# Fitting a nanobody to a tail assembly chaperone

The nanobody covers a mixed surface on its target, a tail assembly chaperone: hydrophobic side chains from a helix and nearby strands, bordered by charged residues. Every structure and binding outcome here is a computer prediction, and none has been measured in the laboratory.

Target sequence: MSEKVKVTVGAKAYSFHDQSTGITIARGEERELTLRQLGSKKIQMALNSGHLRMIADKNKVEKYSASDLDKLEKKLTAQFEKGMEVAKIAKAYTLEELTLIAARHEIVAEQNDTPVTLVQALLEEFEEQSK

Starting nanobody: QVQLQESGGGLVQAGGSLRLSCAASGRPYIPDEMGWFRQAPGKEREFVAAVTASGGSTYNADSVKGRFTISRDNAKNTVSLQMNSLKPEDTAVYYCAAVAQPLDPALANLYWGQGTQVTVSS

The predicted pose of the binder on its target:
Amino acid sequence: MSEKVKVTVGAKAYSFHDQSTGITIARGEERELTLRQLGSKKIQMALNSGHLRMIADKNKVEKYSASDLDKLEKKLTAQFEKGMEVAKIAKAYTLEELTLIAARHEIVAEQNDTPVTLVQALLEEFEEQSK
Amino acid sequence: QVQLQESGGGLVQAGGSLRLSCAASGRPYIPDEMGWFRQAPGKEREFVAAVTASGGSTYNADSVKGRFTISRDNAKNTVSLQMNSLKPEDTAVYYCAAVAQPLDPALANLYWGQGTQVTVSS
């Protein structure tokens, strides 16, 4: 698995160049960057503005503590089984935690997702599987 | 969100040592890379050292090679920087940094600590 972070040029831009790191990224090109390169002022500004964007990597979900995610998912499933309100369940998790759990079920979190929307999507998956 | 909390800064005499530590909290997963940057007064922030999530790959800026050692404890989600043979030019605010790009561009980010002052007197 790659331990580097992948980036690409955002949809509104044609290319990116950072003189301080020597990095040039063409439209449609993916580049792997180190922490050193990501710390460049121009690259950070580009990430903040959307000139560059980080590329999600589904395989990296498996690099994070699988046992921690198993515990969280068991807790979530138990809350679903008890019939708890979605809004109450959502308060028990961070957006990051829910995004990681959702990815295990092939639910890709989008930029406008909230803990509530992700819990709702996961509940729908749970109910579908229970039928 | 990831929160980074630095510790271990302070005043030390030239030739001395300090150990900086940084803990990542606020989520259950391990950042892809953690490391340190520093910023001296009137200068741009510069890279110091980084270590990957596997803990097997480390790299240092040339200016600190042989003197600073970065290490990582994934069970505690912490990174440490052992700084030996300190010189006055090492005086700076040291920032912990972490990058996580797991699964979702909305959550992928480069996170920064608030900084800890290291002052090396002659």

Numbering runs sequentially along each chain, without an antibody scheme. At the start, the binder's third binding loop, CDR3, places Val99 against target Val5, Leu35 and Leu38, while Arg27 and Asp32 in its CDR1 form salt bridges with target Glu96 and Lys63. Each round makes three substitutions in the baseline, the best binder so far, so no outcome can be assigned to one substitution alone.

## Round 1

Arg27→Asn, Val99→Ile and Gln101→Trp decrease predicted affinity, and the baseline stays. Asparagine cannot keep the salt bridge to target Glu96, and tryptophan lacks the amide that hydrogen-bonds to the backbone of target Lys6 and Ile55. Either loss may matter, but the variant's position is too uncertain to reveal new contacts.

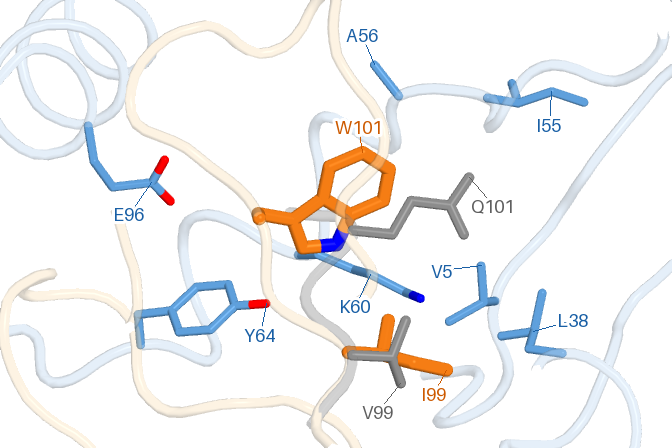
Gln101→Trp and Val99→Ile, with old side chains gray and new ones orange, near target Val5, Leu38 and Ile55 in blue. The close-ups each come from a single predicted structure, whose polar contacts are dashed; a bond that most other predictions lack is treated as absent in the text.

## Round 2

With Asp32→Tyr, Gln101→Val and Leu110→Asn, the design is far inferior by the score. No reliable placement emerges. The substitutions remove the charge paired with target Lys63 and put a polar amide where leucine rests against target Leu38, probably a poor match.

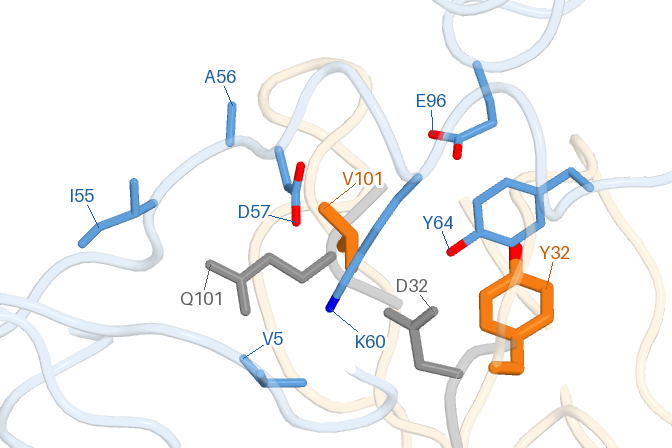
Gln101→Val and Asp32→Tyr, shown with target Val5, Ile55 and Asp57.

## Round 3

Glu33→Arg, Ala53→Gly and Asp104→Asn are expected to hurt binding. Binder Glu33 lies against target Leu35 and hydrogen-bonds to its backbone. A longer, positive arginine may not fit there, although the modelled complex is too doubtful to confirm this.

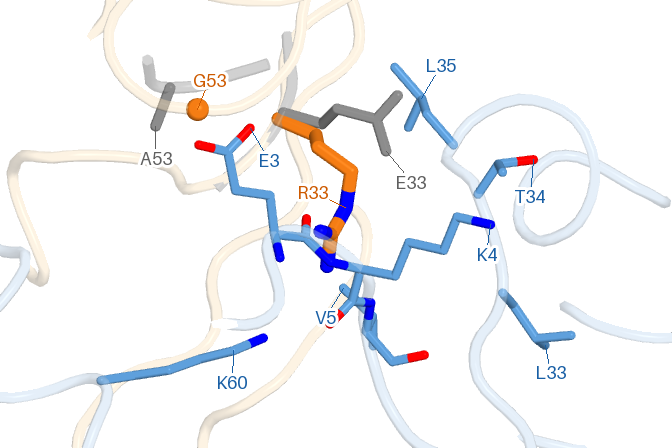
Glu33→Arg and Ala53→Gly beside target Glu3, Thr34 and Leu35.

## Round 4

The combination of Tyr29→Phe, Gln101→Leu and Pro102→Leu is inferior by the score. It removes the groups that hydrogen-bond to target Glu96, Lys6 and Ile55, and losing proline may loosen the backbone bonded to target Asp57. What replaces these contacts is unclear.

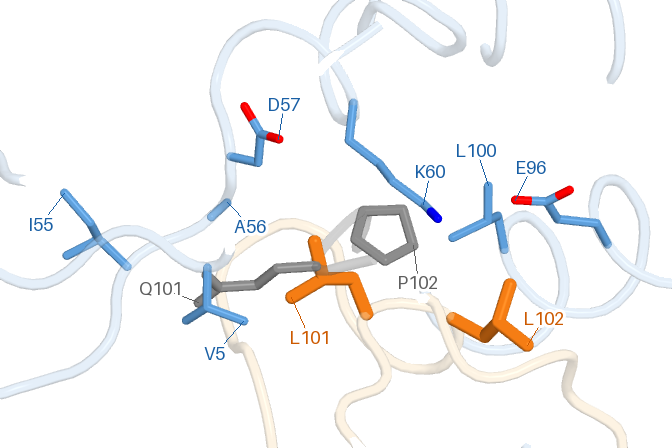
Gln101→Leu and Pro102→Leu near target Ile55, Ala56 and Asp57.

## Round 5

Gly26→Ile, Leu103→Tyr and Asp104→Arg lower predicted affinity, leaving the starting design as the baseline. Binder Leu103 nestles against target Val61 and Leu100, and binder Asp104 against target Thr99. Larger residues could crowd this area, but their contacts cannot be read reliably.

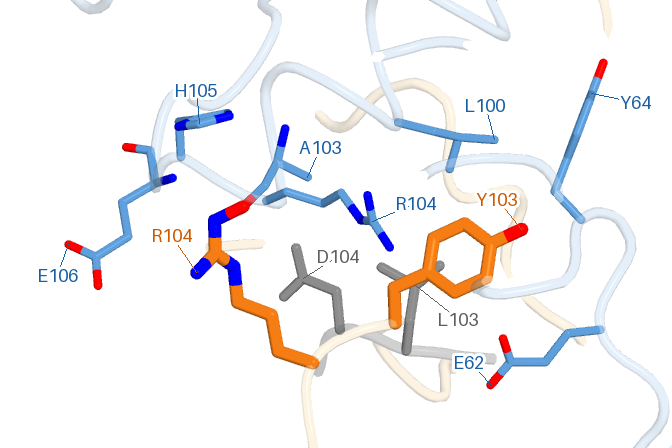
Leu103→Tyr and Asp104→Arg with target Tyr64, Leu100 and Arg104.

## Round 6

Together, Arg27→Phe, Asp32→Glu and Gly35→Ser are expected to hurt considerably. The binder loses the charge facing target Glu96, lengthens the side chain facing target Lys63 and adds bulk near target Leu35. Without a dependable structure, the cause remains open.

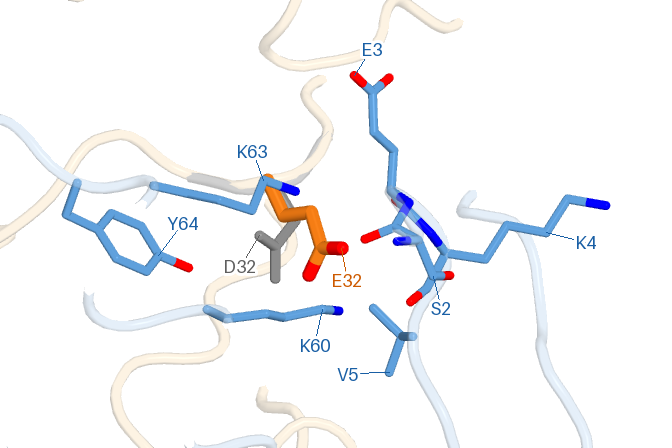
Asp32→Glu among target Glu3, Lys4 and Lys63.

## Round 7

Asp32→Ile, Glu33→Gln and Leu110→Phe increase predicted affinity, and all three enter the baseline. The binder shifts, and its Ile32 lies along target Glu3, Lys4 and Val5 in place of the old salt bridge. Its Gln33 keeps the hydrogen bond to the target backbone at Leu35 and adds one at Glu3, as suits an amide that can both donate and accept.

Binder Phe110 retains leucine's contacts with target Leu38 and Gln44 and also reaches Leu35, Gly39 and Met54. These gains appear to outweigh the hydrogen bonds lost from binder Tyr29 to target Glu96 and from binder Thr52 to target Glu3.

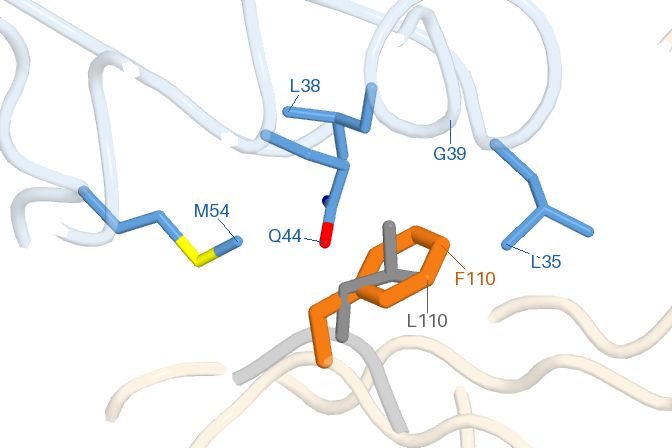
Leu110→Phe against target Leu35, Leu38, Gly39, Gln44 and Met54.

## Round 8

After Ser54→Ala, Val99→Thr and Phe110→Val, predicted affinity decreases sharply. Threonine brings a hydroxyl to a position surrounded by target Val5, Leu35 and Leu38, and valine is much shorter than the ring it replaces. Poorer hydrophobic packing is plausible, though the new arrangement is unresolved.

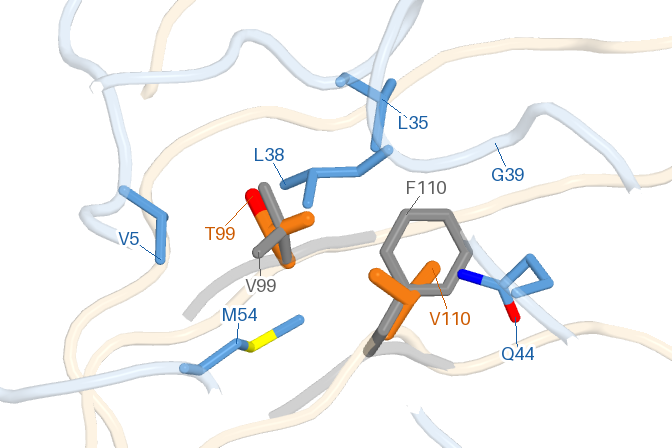
Phe110→Val and Val99→Thr facing target Val5, Leu35 and Leu38.

## Round 9

Thr52→His, Val99→Trp and Asn109→Trp make the design far inferior by the score. Binder Val99 already meets the target's hydrophobic patch, and binder Asn109 touches target Met54. Two tryptophans may overfill this space, and the variant cannot be placed with confidence.

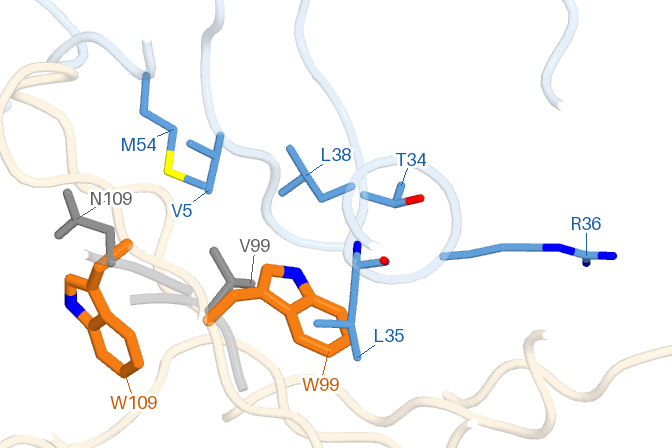
Val99→Trp and Asn109→Trp near target Val5, Leu35 and Met54.

## Round 10

Ile30→Arg, Ala108→Pro and Asn109→Arg are expected to help, and they are carried forward. Neither Ile30 nor Ala108 has a steady partner beforehand. As the binder shifts again, its Arg30 forms a salt bridge with target Glu96, and its Pro108 settles against target Val5, Met54, Ile55 and Ala56. Proline's compact, nonpolar ring suits that surface and may also stiffen the loop. In exchange, binder Arg109 only grazes target Met54, and binder Phe110 no longer rests on it.

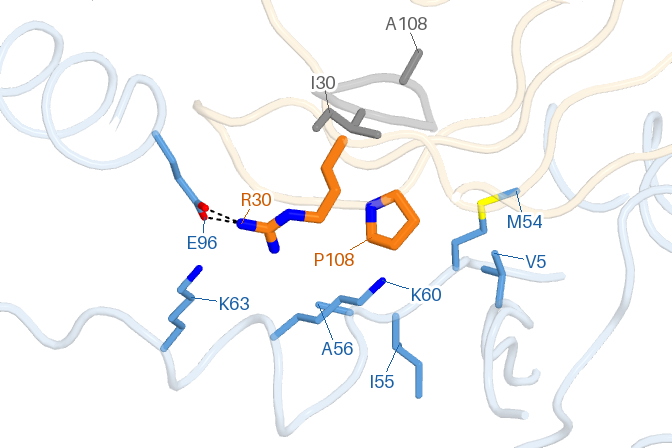
Ala108→Pro and Ile30→Arg with target Val5, Met54, Ala56 and Glu96.

## Round 11

Arg27→Leu, Ser54→His and Ala98→Trp cause a large decrease in predicted affinity. Binder Arg27 now leans on target Val108, while binder Ser54 and Ala98 just brush target Glu3 and Leu35. Large rings at those two small positions may disturb the fit, but no trustworthy structure shows how.

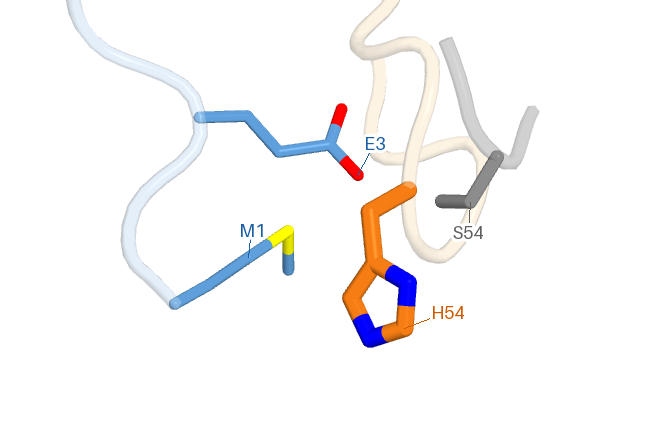
Ser54→His beside target Met1 and Glu3.

## Round 12

The variant with Thr52→Ile, Gly55→Ser and Gln101→Thr is superior by the score and becomes the baseline. Local contacts explain little: binder Ile52 meets target Glu3 just as threonine does, and binder Ser55 and Thr101 have no lasting partner. Gln101 has only glancing contacts by now, so it may be cheaper to replace than at the start. Elsewhere, new hydrogen bonds join binder Tyr59 to the backbone of target Leu35, and the backbone of binder Asn60 to target Arg36, suggesting an indirect benefit.

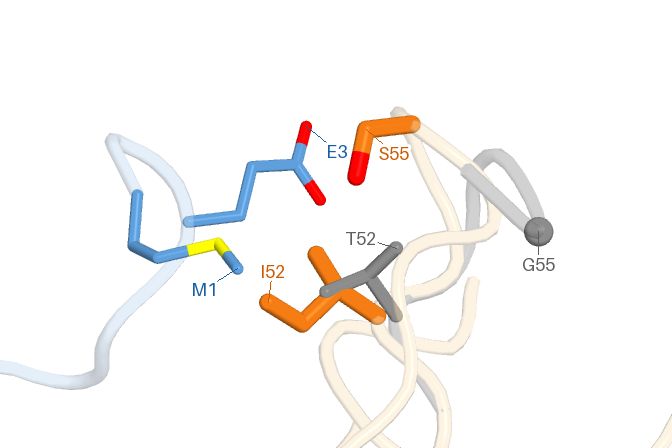
Thr52→Ile and Gly55→Ser near target Met1 and Glu3.

## Round 13

Arg27→Leu, Ser54→Asn and Phe110→Leu are expected to hurt badly. In the baseline, binder Ser54 hydrogen-bonds to target Glu3, and binder Phe110 spreads across the target helix. Asparagine changes the reach of the first and leucine likely covers less than the second, though the variant's contacts are uncertain.

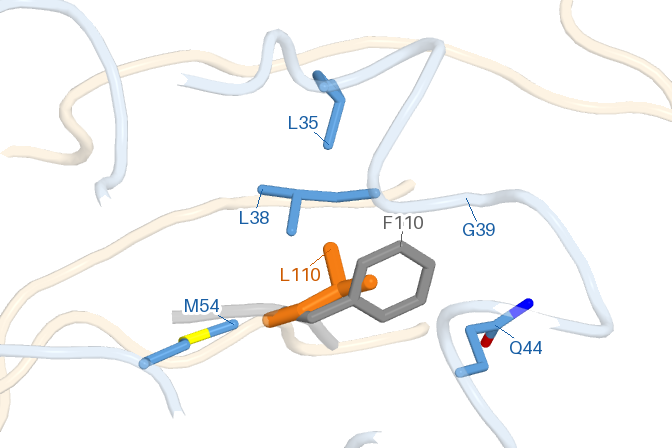
Phe110→Leu with target Leu35, Leu38 and Gln44.

## Round 14

With Arg27→Tyr, Gly35→Asp and Phe110→Gln, predicted affinity decreases steeply. The binder finds no well-defined position. A charge near target Leu35 and an amide over target Leu38 would both be costly to shield from water, which may explain the result.

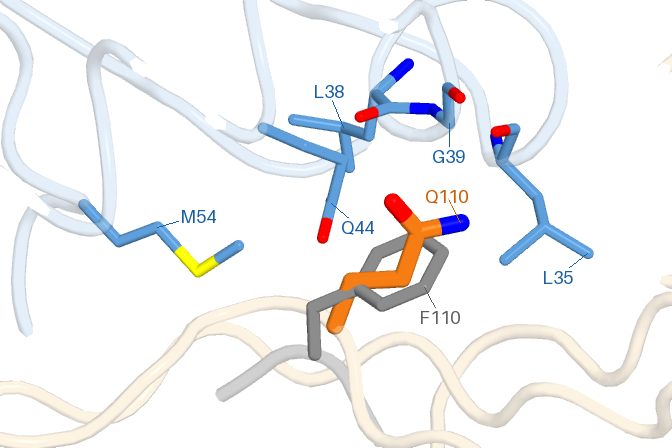
Phe110→Gln near target Leu35, Leu38 and Gly39.

## Round 15

Gln33→Asn, Gly35→Thr and Ala97→Met yield a far inferior design by the score. Asparagine, one carbon shorter, may fail to bridge the target backbone at Glu3 and Leu35, while the other two substitutions could crowd that leucine. The geometry is too unsure to distinguish these ideas.

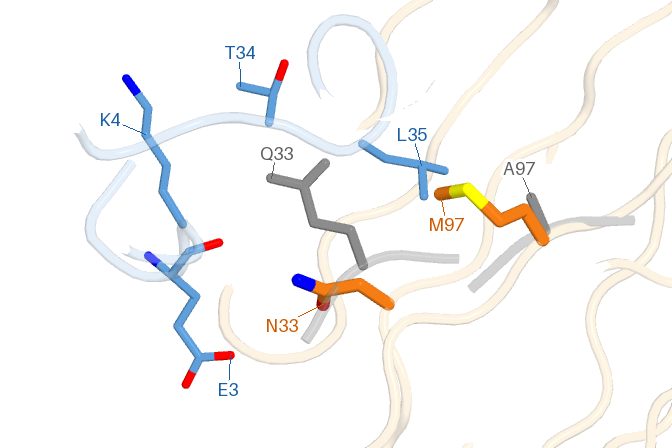
Gln33→Asn and Ala97→Met beside target Glu3, Thr34 and Leu35.

## Round 16

Ser54→Asn, Tyr59→Phe and Asp104→Glu decrease predicted affinity. Binder Asn54 loses serine's hydrogen bond to target Glu3, and binder Phe59 lacks the hydroxyl that bonds to the backbone of target Leu35. Binder Glu104 only skims target Ala103. The binder's Ile32, Asn60 and Val99 also lose contacts, so the two hydroxyls may help seat the wider interface.

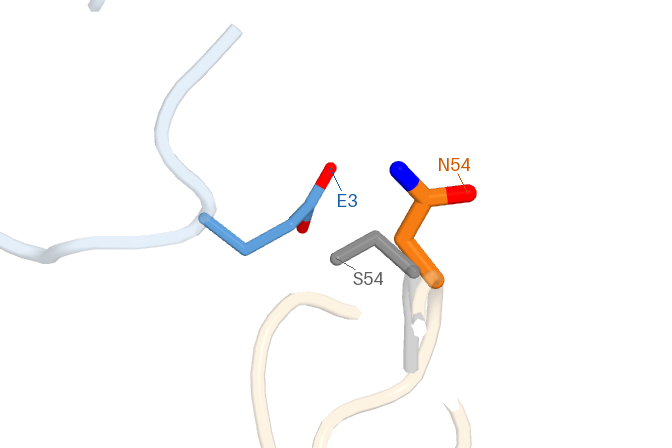
Ser54→Asn next to target Glu3.

## Round 17

Ala97→Pro, Asp104→Gly and Phe110→Leu are expected to hurt greatly, and the baseline stands. Binder Leu110 keeps target Leu38 and Gln44 but lets go of Leu35 and Gly39. Hydrogen bonds from binder Gln33 to target Glu3 and from binder Asn60 to target Arg36 also vanish. Binder Pro97 now presses on target Leu35, and binder Arg30 and Thr101 engage target Glu3, but these gains apparently do not compensate.

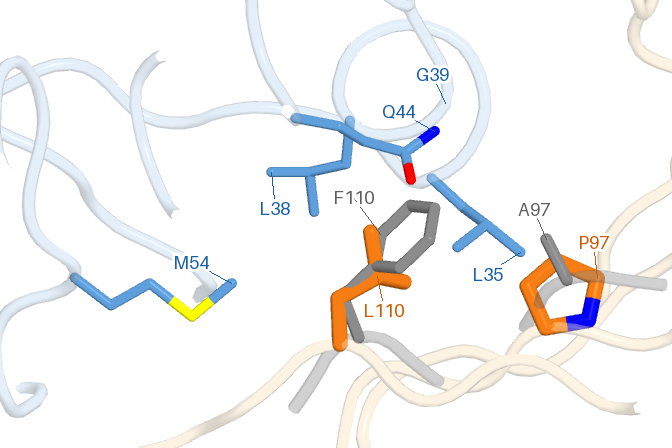
Phe110→Leu and Ala97→Pro with target Leu35, Leu38, Gly39 and Gln44.

## What this target wants from a binder

The best design comes from round 12 and carries the substitutions of rounds 7, 10 and 12. It is far superior to the start by the score, although its interface is predicted with only moderate confidence.

Final nanobody: QVQLQESGGGLVQAGGSLRLSCAASGRPYRPIQMGWFRQAPGKEREFVAAVIASSGSTYNADSVKGRFTISRDNAKNTVSLQMNSLKPEDTAVYYCAAVATPLDPALPRFYWGQGTQVTVSS

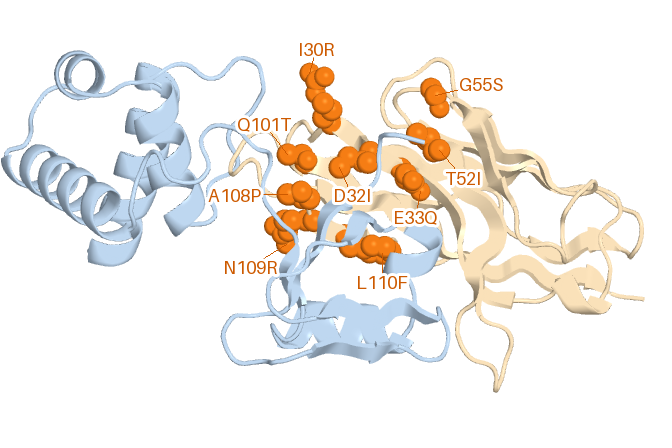
The final complex, with the target pale blue, the binder pale orange and side chains that differ from the start as orange spheres.

The predictions favor well-fitted nonpolar cover over target Val5, Leu35, Leu38 and Met54. The binder supplies it through a broad aromatic ring at 110, compact valine and proline at 99 and 108, and isoleucine at 32. Its framework residues Phe37, Phe47 and Trp112 extend the contact along the target's helical surface.

Around that patch, the predictions favor neutral hydrogen-bonding side chains with suitable reach: binder Gln33 and Tyr59 for the target backbone, and binder Ser54 for target Glu3. The starting salt bridges appear dispensable.

They disfavor smaller or polar residues at binder position 110, polar or larger ones at 99, and added bulk at 35, 97 and 98, close to target Leu35. Because the substitutions always come in groups, each of these preferences is an inference from recurring patterns and modelled contacts.